# A minibinder at the strand edge of a serine hydrolase

The binder covers an exposed β-strand, a neighbouring helix and the loops around them on a serine hydrolase family protein from Microbacteriaceae. Its first strand pairs with the target's strand, and its helix lies alongside. All structures are computed, and every change in binding is a prediction rather than a measurement.

Target: MSPRIVVAHGYLASPKKHWFPWLVDQYAPGVVQIPALPNSTRPQPGQWLDTMRDAVGEVNDDTILIGHSLGSITTLRMLAQWPRPWTLRGLILVAGFAQPLPNLPKLDPFTTAPLDVEVILDGARQRHVLGSDNDTTVAPPITAALAQGLEAPLTVIPGGGHFVERQGCRSLPELLPVLDRMLSADLHTGR

Starting binder, 63 residues: MRLRFEFIVASPEAVLRYLEQVAAWFRARGERVTITLTVTDPDGRPYQEVTFRDGEATVEEFR

Backbone model:
Amino acid sequence: MSPRIVVAHGYLASPKKHWFPWLVDQYAPGVVQIPALPNSTRPQPGQWLDTMRDAVGEVNDDTILIGHSLGSITTLRMLAQWPRPWTLRGLILVAGFAQPLPNLPKLDPFTTAPLDVEVILDGARQRHVLGSDNDTTVAPPITAALAQGLEAPLTVIPGGGHFVERQGCRSLPELLPVLDRMLSADLHTGR
Amino acid sequence: MRLRFEFIVASPEAVLRYLEQVAAWFRARGERVTITLTVTDPDGRPYQEVTFRDGEATVEEFR
């Protein structure tokens, strides 16, 4: 009944960066939560996973999870390890990746372990990926490969870059129709 | 392999460049892909479908 949106920020970021405050402003107070993932300048996969797990607390049909960049694989790993069974209202990944980035090898510890995609597909039936045609941090084909691997629609936003404030991204209105569709969908036929 | 994308307000040249970039990336990994791209207006309405296969794009318009 009451939606909850939890956002995992990326490398070098924090809850008040980029488009995150704009997203908070689109909903009633308390709907959007953005945990501060620890040591984002020198991130550790286990610490990010633990913090995200604690912040989410429960995975259910009232929850939408949004991952940005490095937050995407963190969100995916959290879901893959969540005690089954679970269901999720929606999963949205912005400029995400699930493979090593040649330009950021220090992030490799986040992407080297296998990911059980079938668990994601079974529990997160509404999935969507957003990317751009000019991301120089996560090459656009890498985000496309993520969307393909997740059998998720991909929205490509021309000129979106990496969706960071230093490139001019302080809002992301393309999220709103995706969120609206996810929030209005009937996940349980006849209910 | 089939990929399905939604492109928000794009020139034909930008769409083609993106499709070529993605197809080249998969080809370098030993995979051939057919990419279907739905081009939508800002209201979310589809108005074109572009199929990219073997270096060629085919455009179908929604009526």
């Amino acid at each position: 009944m009451s939606p909850r949106i939890v956002v995992a920020h990326g490398y070098l970021a924090s809850p008040k960066k980029h488009w995150f405050p704009w997203l908070v402003d689109q909903y009633a107070p308390g709907v959007v939560q953005i945990p501060a993932l620890p040591n984002s300048t020198r991130p550790q996969p286990g610490q990010w996973l633990d913090t995200m797990r604690d912040a989410v607390g429960e995975v259910n049909d009232d929850t939408i999870l949004i991952g940005h960049s490095l937050g995407s694989i963190t969100t995916l790993r959290m879901l893959a390890q969540w005690p089954r069974p679970w269901t999720l209202r929606g999963l949205i990944l912005v400029a995400g990746f699930a493979q090593p980035l040649p330009n950021l090898p220090k992030l490799d510890p986040f992407t080297t372990a296998p990911l059980d995609v079938e668990v994601i597909l079974d529990g997160a039936r509404q999935r969507h990926v957003l990317g751009s045609d000019n991301d120089t941090t996560v090459a656009p084909p890498i985000t496309a490969a993520l969307a393909q691997g997740l059998e998720a629609p991909l929205t490509v936003i021309p000129g979106g870059g990496h969706f960071v404030e230093r490139q001019g991204c302080r809002s992301l209105p393309e999220l709103l129709p995706v969120l609206d569709r996810m929030l209005s969908a009937d996940l349980h036929t006849g209910r | 392999m089939r990929l399905r994308f939604e492109f928000i307000v794009a020139s034909p040249e930008a769409v083609l460049r993106y499709l070529e970039q993605v197809a080249a990336w998969f080809r370098a990994r030993g995979e051939r892909v057919t990419i279907t791209l739905t081009v939508t207006d800002p209201d979310g309405r589809p108005y074109q479908e572009v199929t990219f296969r073997d270096g060629e794009a085919t455009v179908e318009e929604f009526r």

Each mutant is made from, and compared with, the incumbent, the best design so far. Substituted residues always belong to the binder, and their contact partners to the target.

## 1. Glu6→Gln/Ile8→Arg/Tyr18→Arg

Glu6 and Ile8 hydrogen-bond to the target strand, Ile8 also touches Thr155 and Glu174, and Tyr18 lies against Asp133, Pro140 and Val156. As far as predicted binding goes, the combination is highly detrimental. No reliable binding arrangement emerges, so no single substitution can be blamed.

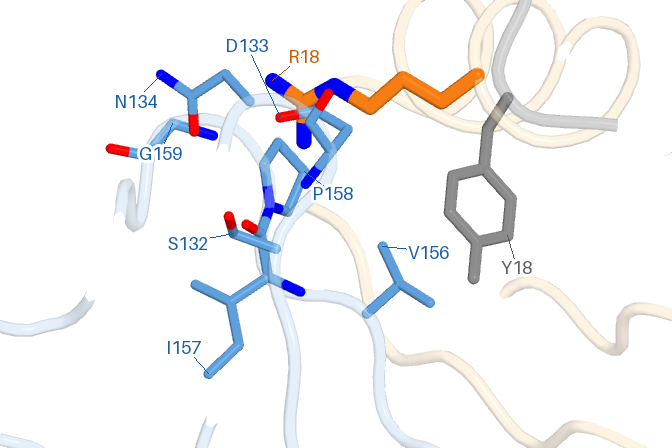
Tyr18→Arg, overlaid on the earlier pose near target Asp133 and Val156, with the old side chain gray, the new orange and the target blue. Throughout, dashed lines are the polar contacts of just the one model drawn; only those that persist from model to model count as bonds in the text.

## 2. Pro42→Arg

Pro42 sits in a loop, without lasting target contact. As I read the prediction, Pro42→Arg is a gain for binding, and the mutant becomes the incumbent. Arginine finds no regular partner either, so contacts do not explain the gain.

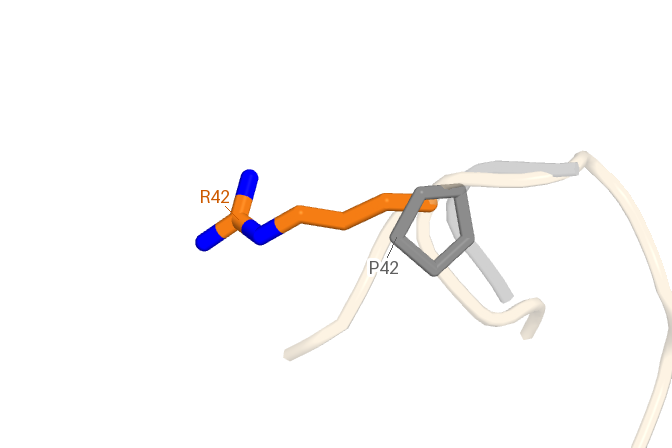
Pro42→Arg, with no target residue near enough to draw.

## 3. Tyr18→Leu

From the binder's helix, Tyr18 spans Asp133, Pro140 and Val156. Against the incumbent, the leucine mutant loses heavily on predicted affinity. Leucine reaches only Val156, probably because it is too short to bridge the patch.

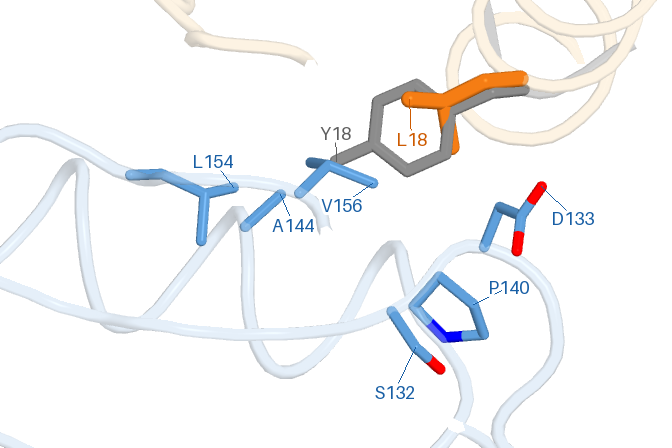
Tyr18→Leu among target Asp133, Pro140 and Val156.

## 4. Ala10→Glu

Ala10, in a loop, grazes Pro158. Glutamate versus the incumbent's alanine: much weaker predicted binding. The mutant cannot be placed reliably; perhaps the loop tolerates added bulk or charge poorly.

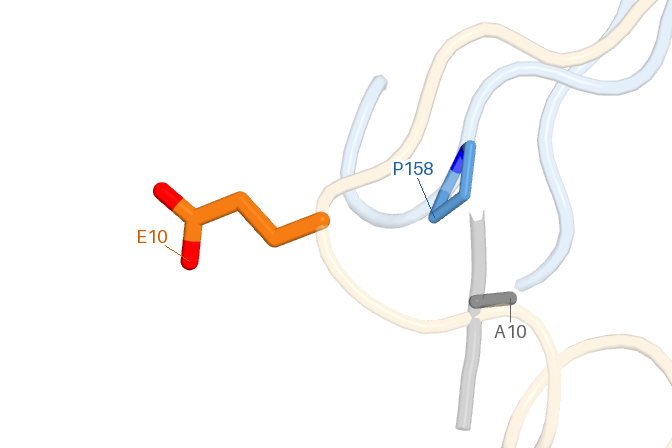
Ala10→Glu, overlaid on the earlier pose beside target Pro158.

## 5. Phe7→Tyr/Ala14→Glu/Val22→Ala

The strand residue Phe7 touches Asp133, Val156 and Pro158. In the helix, Ala14 brushes Asp133, and Val22 meets Pro141 and Ala144. With these substitutions in place, the binder is predicted to fall far below the incumbent. Its placement is uncertain. Repulsion from Asp133 and lost nonpolar contact are plausible causes, but cannot be separated.

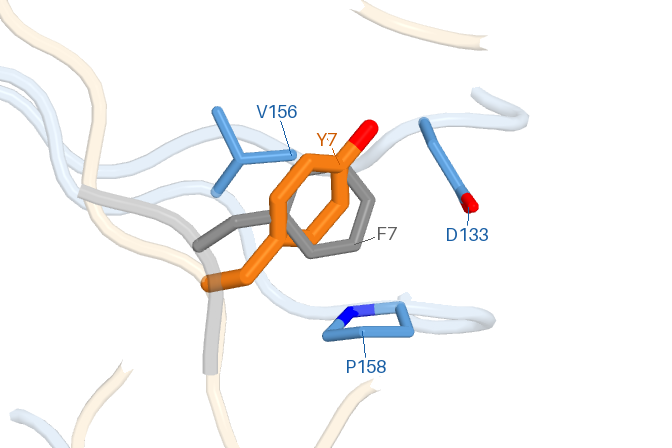
Phe7→Tyr near target Asp133, Val156 and Pro158.

## 6. Arg4→Lys/Phe5→His/Phe26→Leu

On the strand, Arg4 skims Leu154 and Phe5 rests against Ala144 and Leu154; in the helix, Phe26 covers Ala145. Modelled with the target, this mutant seems a far weaker binder. No dependable complex results, possibly because both phenyl rings are withdrawn from a nonpolar surface.

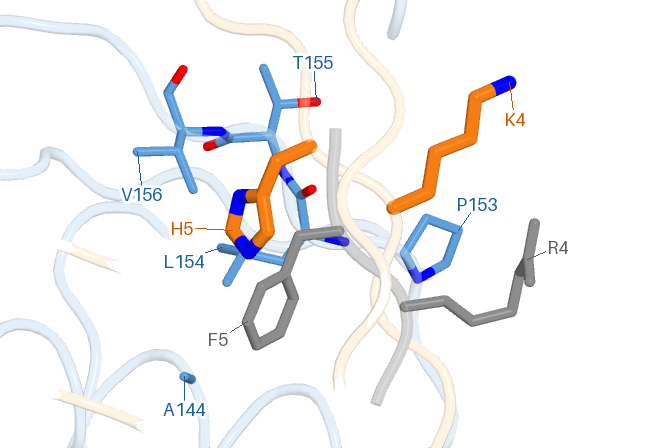
Phe5→His and Arg4→Lys, overlaid on the earlier pose near target Ala144 and Leu154.

## 7. Phe5→Tyr/Ala14→Glu/Tyr18→Lys

Phe5 contacts Ala144 and Leu154, Ala14 just reaches Asp133, and Tyr18 covers Asp133, Pro140 and Val156. For predicted binding, the trio is severely detrimental. The new contacts cannot be assigned. Losing the Tyr18 ring may contribute, as mutant 3 suggests.

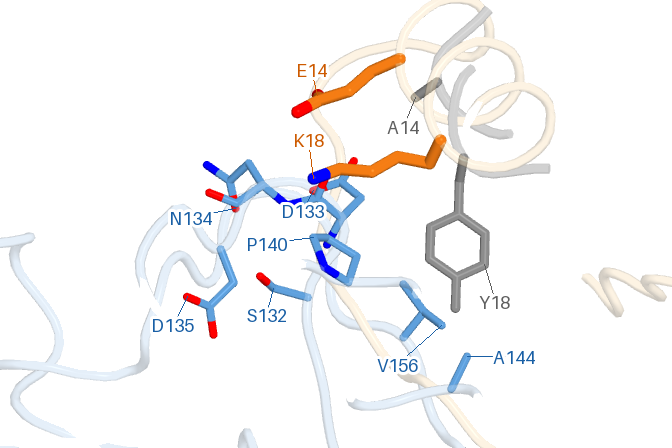
Tyr18→Lys and Ala14→Glu, overlaid on the earlier pose near target Asp133, Pro140 and Val156.

## 8. Glu6→Lys/Ala14→Leu/Phe26→Tyr

Glu6 makes backbone hydrogen bonds with Leu154 and Val156 and also bonds to Thr155. Ala14 grazes Asp133, and Phe26 lies on Ala145. I read this set as a predicted loss for binding.

Leu14 gains contact with Asp133 and Pro158, but the binder shifts. Lys6 lacks the hydrogen bonds, Tyr26 scarcely reaches Ala145, Met1 leaves Gln148, and Phe7 leaves Asp133 and Pro158. Disrupted strand pairing may outweigh the new packing.

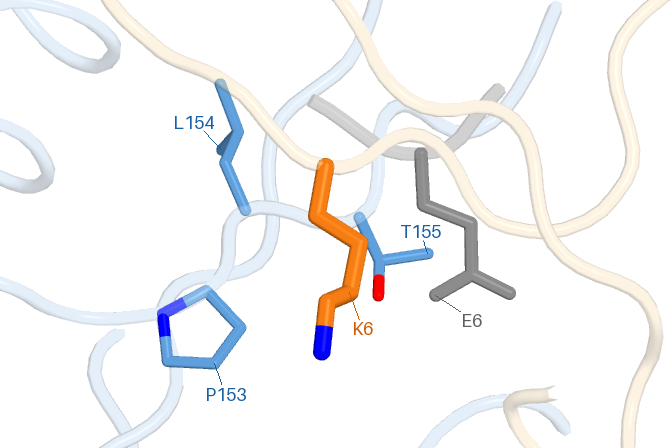
Glu6→Lys beside target Pro153, Leu154 and Thr155.

## 9. Phe5→Tyr/Arg17→Ser/Val22→Arg

Phe5 touches Ala144 and Leu154, Val22 touches Pro141 and Ala144, and the helical Arg17 has no regular partner. Against the incumbent, this mutant loses by a wide margin on computed affinity. Its position is unresolved. A long, charged arginine may fit poorly in valine's nonpolar site, though that substitution is not tested alone.

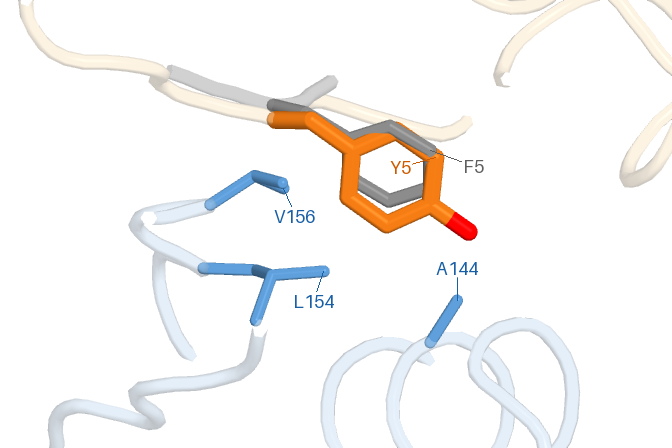
Phe5→Tyr, overlaid on the earlier pose near target Ala144, Leu154 and Val156.

## 10. Phe26→His

Phe26 rests on Ala145 of the target helix. Histidine versus the incumbent's phenylalanine: weaker in prediction. His26 only brushes Gln148, and a new salt bridge from binder Arg42 to target Glu174 does not make up the difference. Alanine's methyl group probably suits the larger, less polar ring.

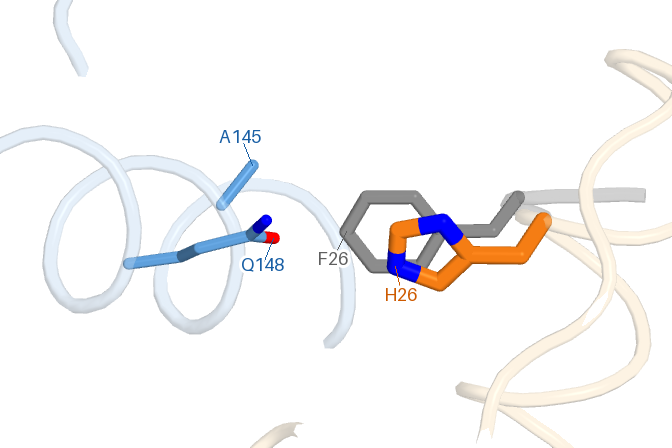
Phe26→His beside target Ala145 and Gln148.

## 11. Phe7→Leu

Phe7 lies across Asp133, Val156 and Pro158. With leucine in place, the binder is expected to underperform the incumbent. Leu7 keeps Val156 and Pro158 but loses Asp133, suggesting that reach matters here as well as nonpolar character.

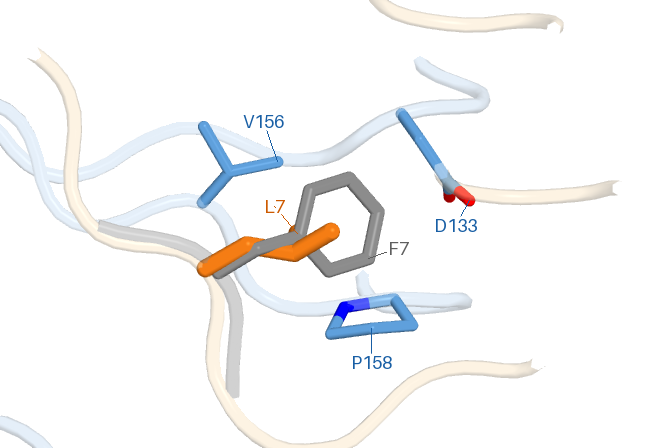
Phe7→Leu near target Asp133, Val156 and Pro158.

## 12. Tyr18→Phe

This substitution removes the hydroxyl from the ring touching Asp133, Pro140 and Val156. In the modelled complex, the mutant appears a weaker binder. Phe18 retains Asp133 and Val156 but misses Pro140. The loss is milder than with leucine, so both ring and hydroxyl seem to contribute.

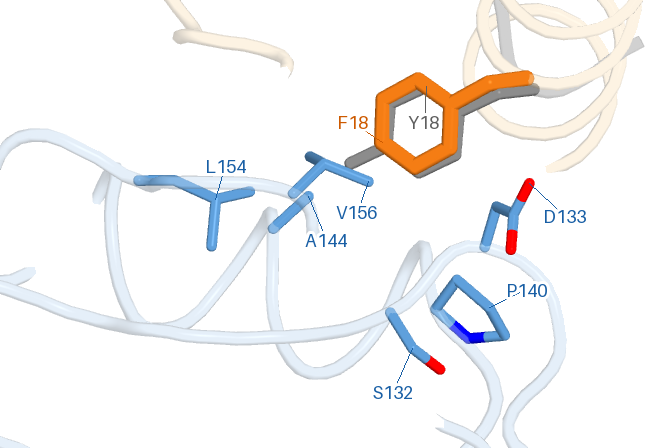
Tyr18→Phe among target Asp133, Pro140 and Val156.

## 13. Phe5→Val

Phe5 sits against Ala144 and Leu154. As far as predicted binding goes, valine is beneficial, and it joins Arg42 in the incumbent.

Val5 contacts Val156 instead. Binder Arg4 gains a backbone hydrogen bond with Leu154, while Leu3 reaches Ala147 and Phe26 reaches Gln148. The smaller, β-branched residue suits a strand and probably lets its neighbours settle closer.

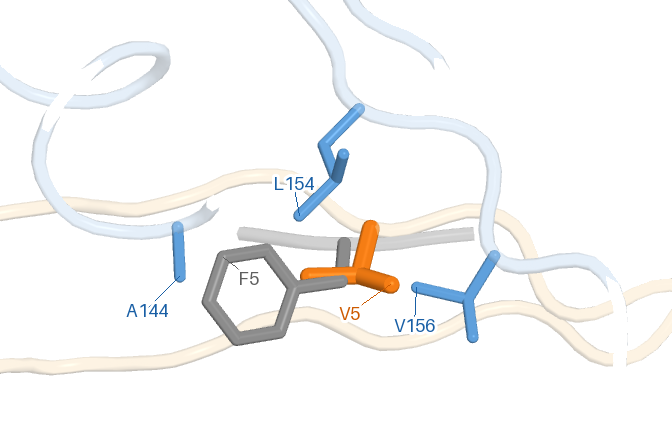
Phe5→Val near target Ala144, Leu154 and Val156.

## 14. Ala10→Leu

Ala10 still makes glancing contact with Pro158. To my eye, the prediction for leucine is a large loss for binding. Leu10 holds no lasting contact. Val5 gains Leu154 and Gln21 gains Pro140, but Leu3 loses Ala147 and Phe26 loses Gln148. Since glutamate also fares badly here, size seems a likelier cause than charge.

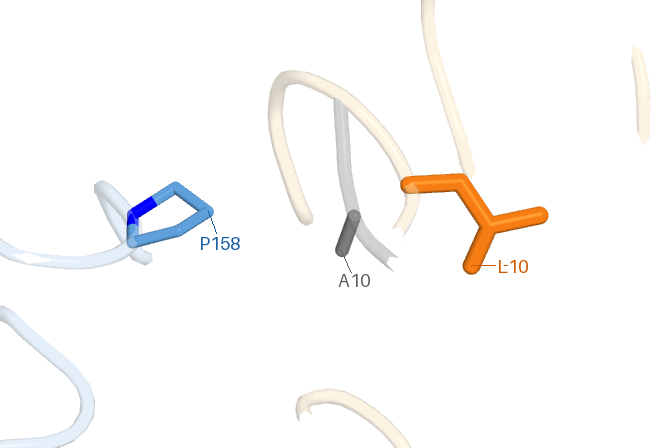
Ala10→Leu beside target Pro158.

## 15. Met1→Pro/Gln21→His/Glu60→Lys

The terminal Met1 contacts Gln148, the helical Gln21 contacts Pro141, and Glu60, on the fourth strand, has no consistent partner. Against the incumbent, this mutant wins on predicted affinity, and all three substitutions are kept. Pro1 only grazes Gln148, His21 stays on Pro141, and Lys60 remains unengaged. These contacts neither explain the gain nor single out its source.

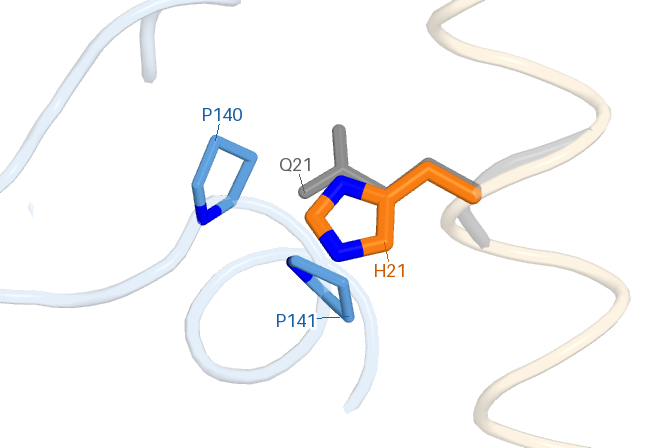
Gln21→His beside target Pro140 and Pro141.

## 16. Glu56→Lys

Glu56, also on the fourth strand, makes no sustained target contact. This mutant versus the incumbent: about equivalent in predicted binding, so the incumbent stays. Lys56 likewise finds no partner, consistent with a position outside the interface.

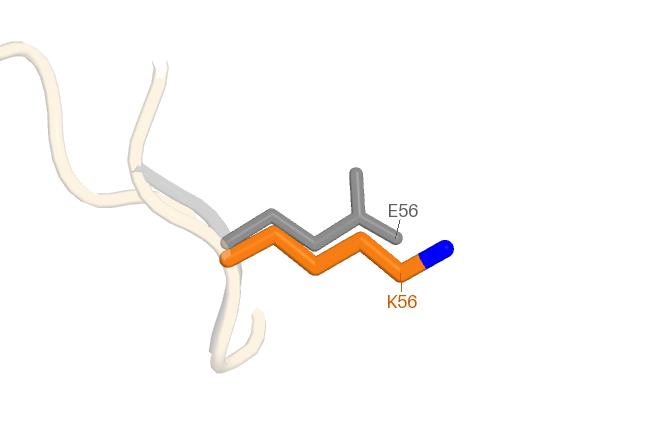
Glu56→Lys, with no target residue near enough to draw.

## What the target asks of a binder

The best design is mutant 15, carrying Met1→Pro/Phe5→Val/Gln21→His/Pro42→Arg/Glu60→Lys. It is predicted to bind far better than the starting design, through a confidently modelled interface.

Final binder: PRLRVEFIVASPEAVLRYLEHVAAWFRARGERVTITLTVTDRDGRPYQEVTFRDGEATVKEFR

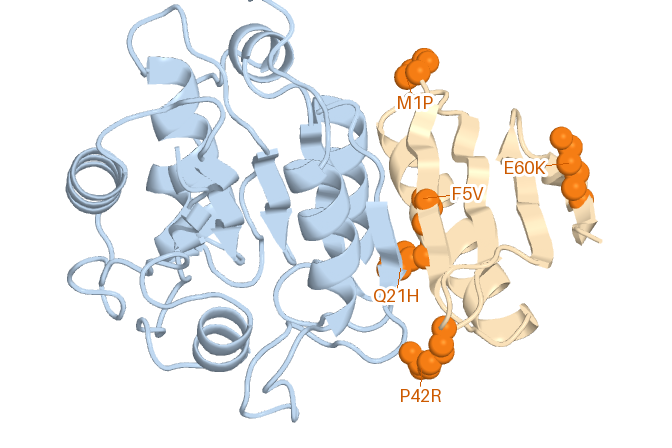
The final complex, with the target pale blue, the binder pale orange and the substituted side chains as orange spheres.

The predictions favor a binder strand paired with target Leu154 and Val156 through the backbones of Arg4, Glu6 and Ile8. Along it, compact valine is preferred to phenylalanine at position 5, and phenylalanine to leucine at 7. Binder Leu3 adds nonpolar contact with the target helix.

On the binder's helix, they favor tyrosine at 18, spanning target Asp133, Pro140 and Val156, and phenylalanine over histidine at 26. His21, Val22 and Trp25 gather around target Pro141, although none is tested alone. Away from the contacts, arginine is favored over proline at 42, for reasons unknown.

The predictions argue against enlarging binder Ala10 or trimming Phe7 or Tyr18. Less certainly, because the evidence comes from combined substitutions, they also discourage disturbing the paired strand or placing new charges against the nonpolar patch.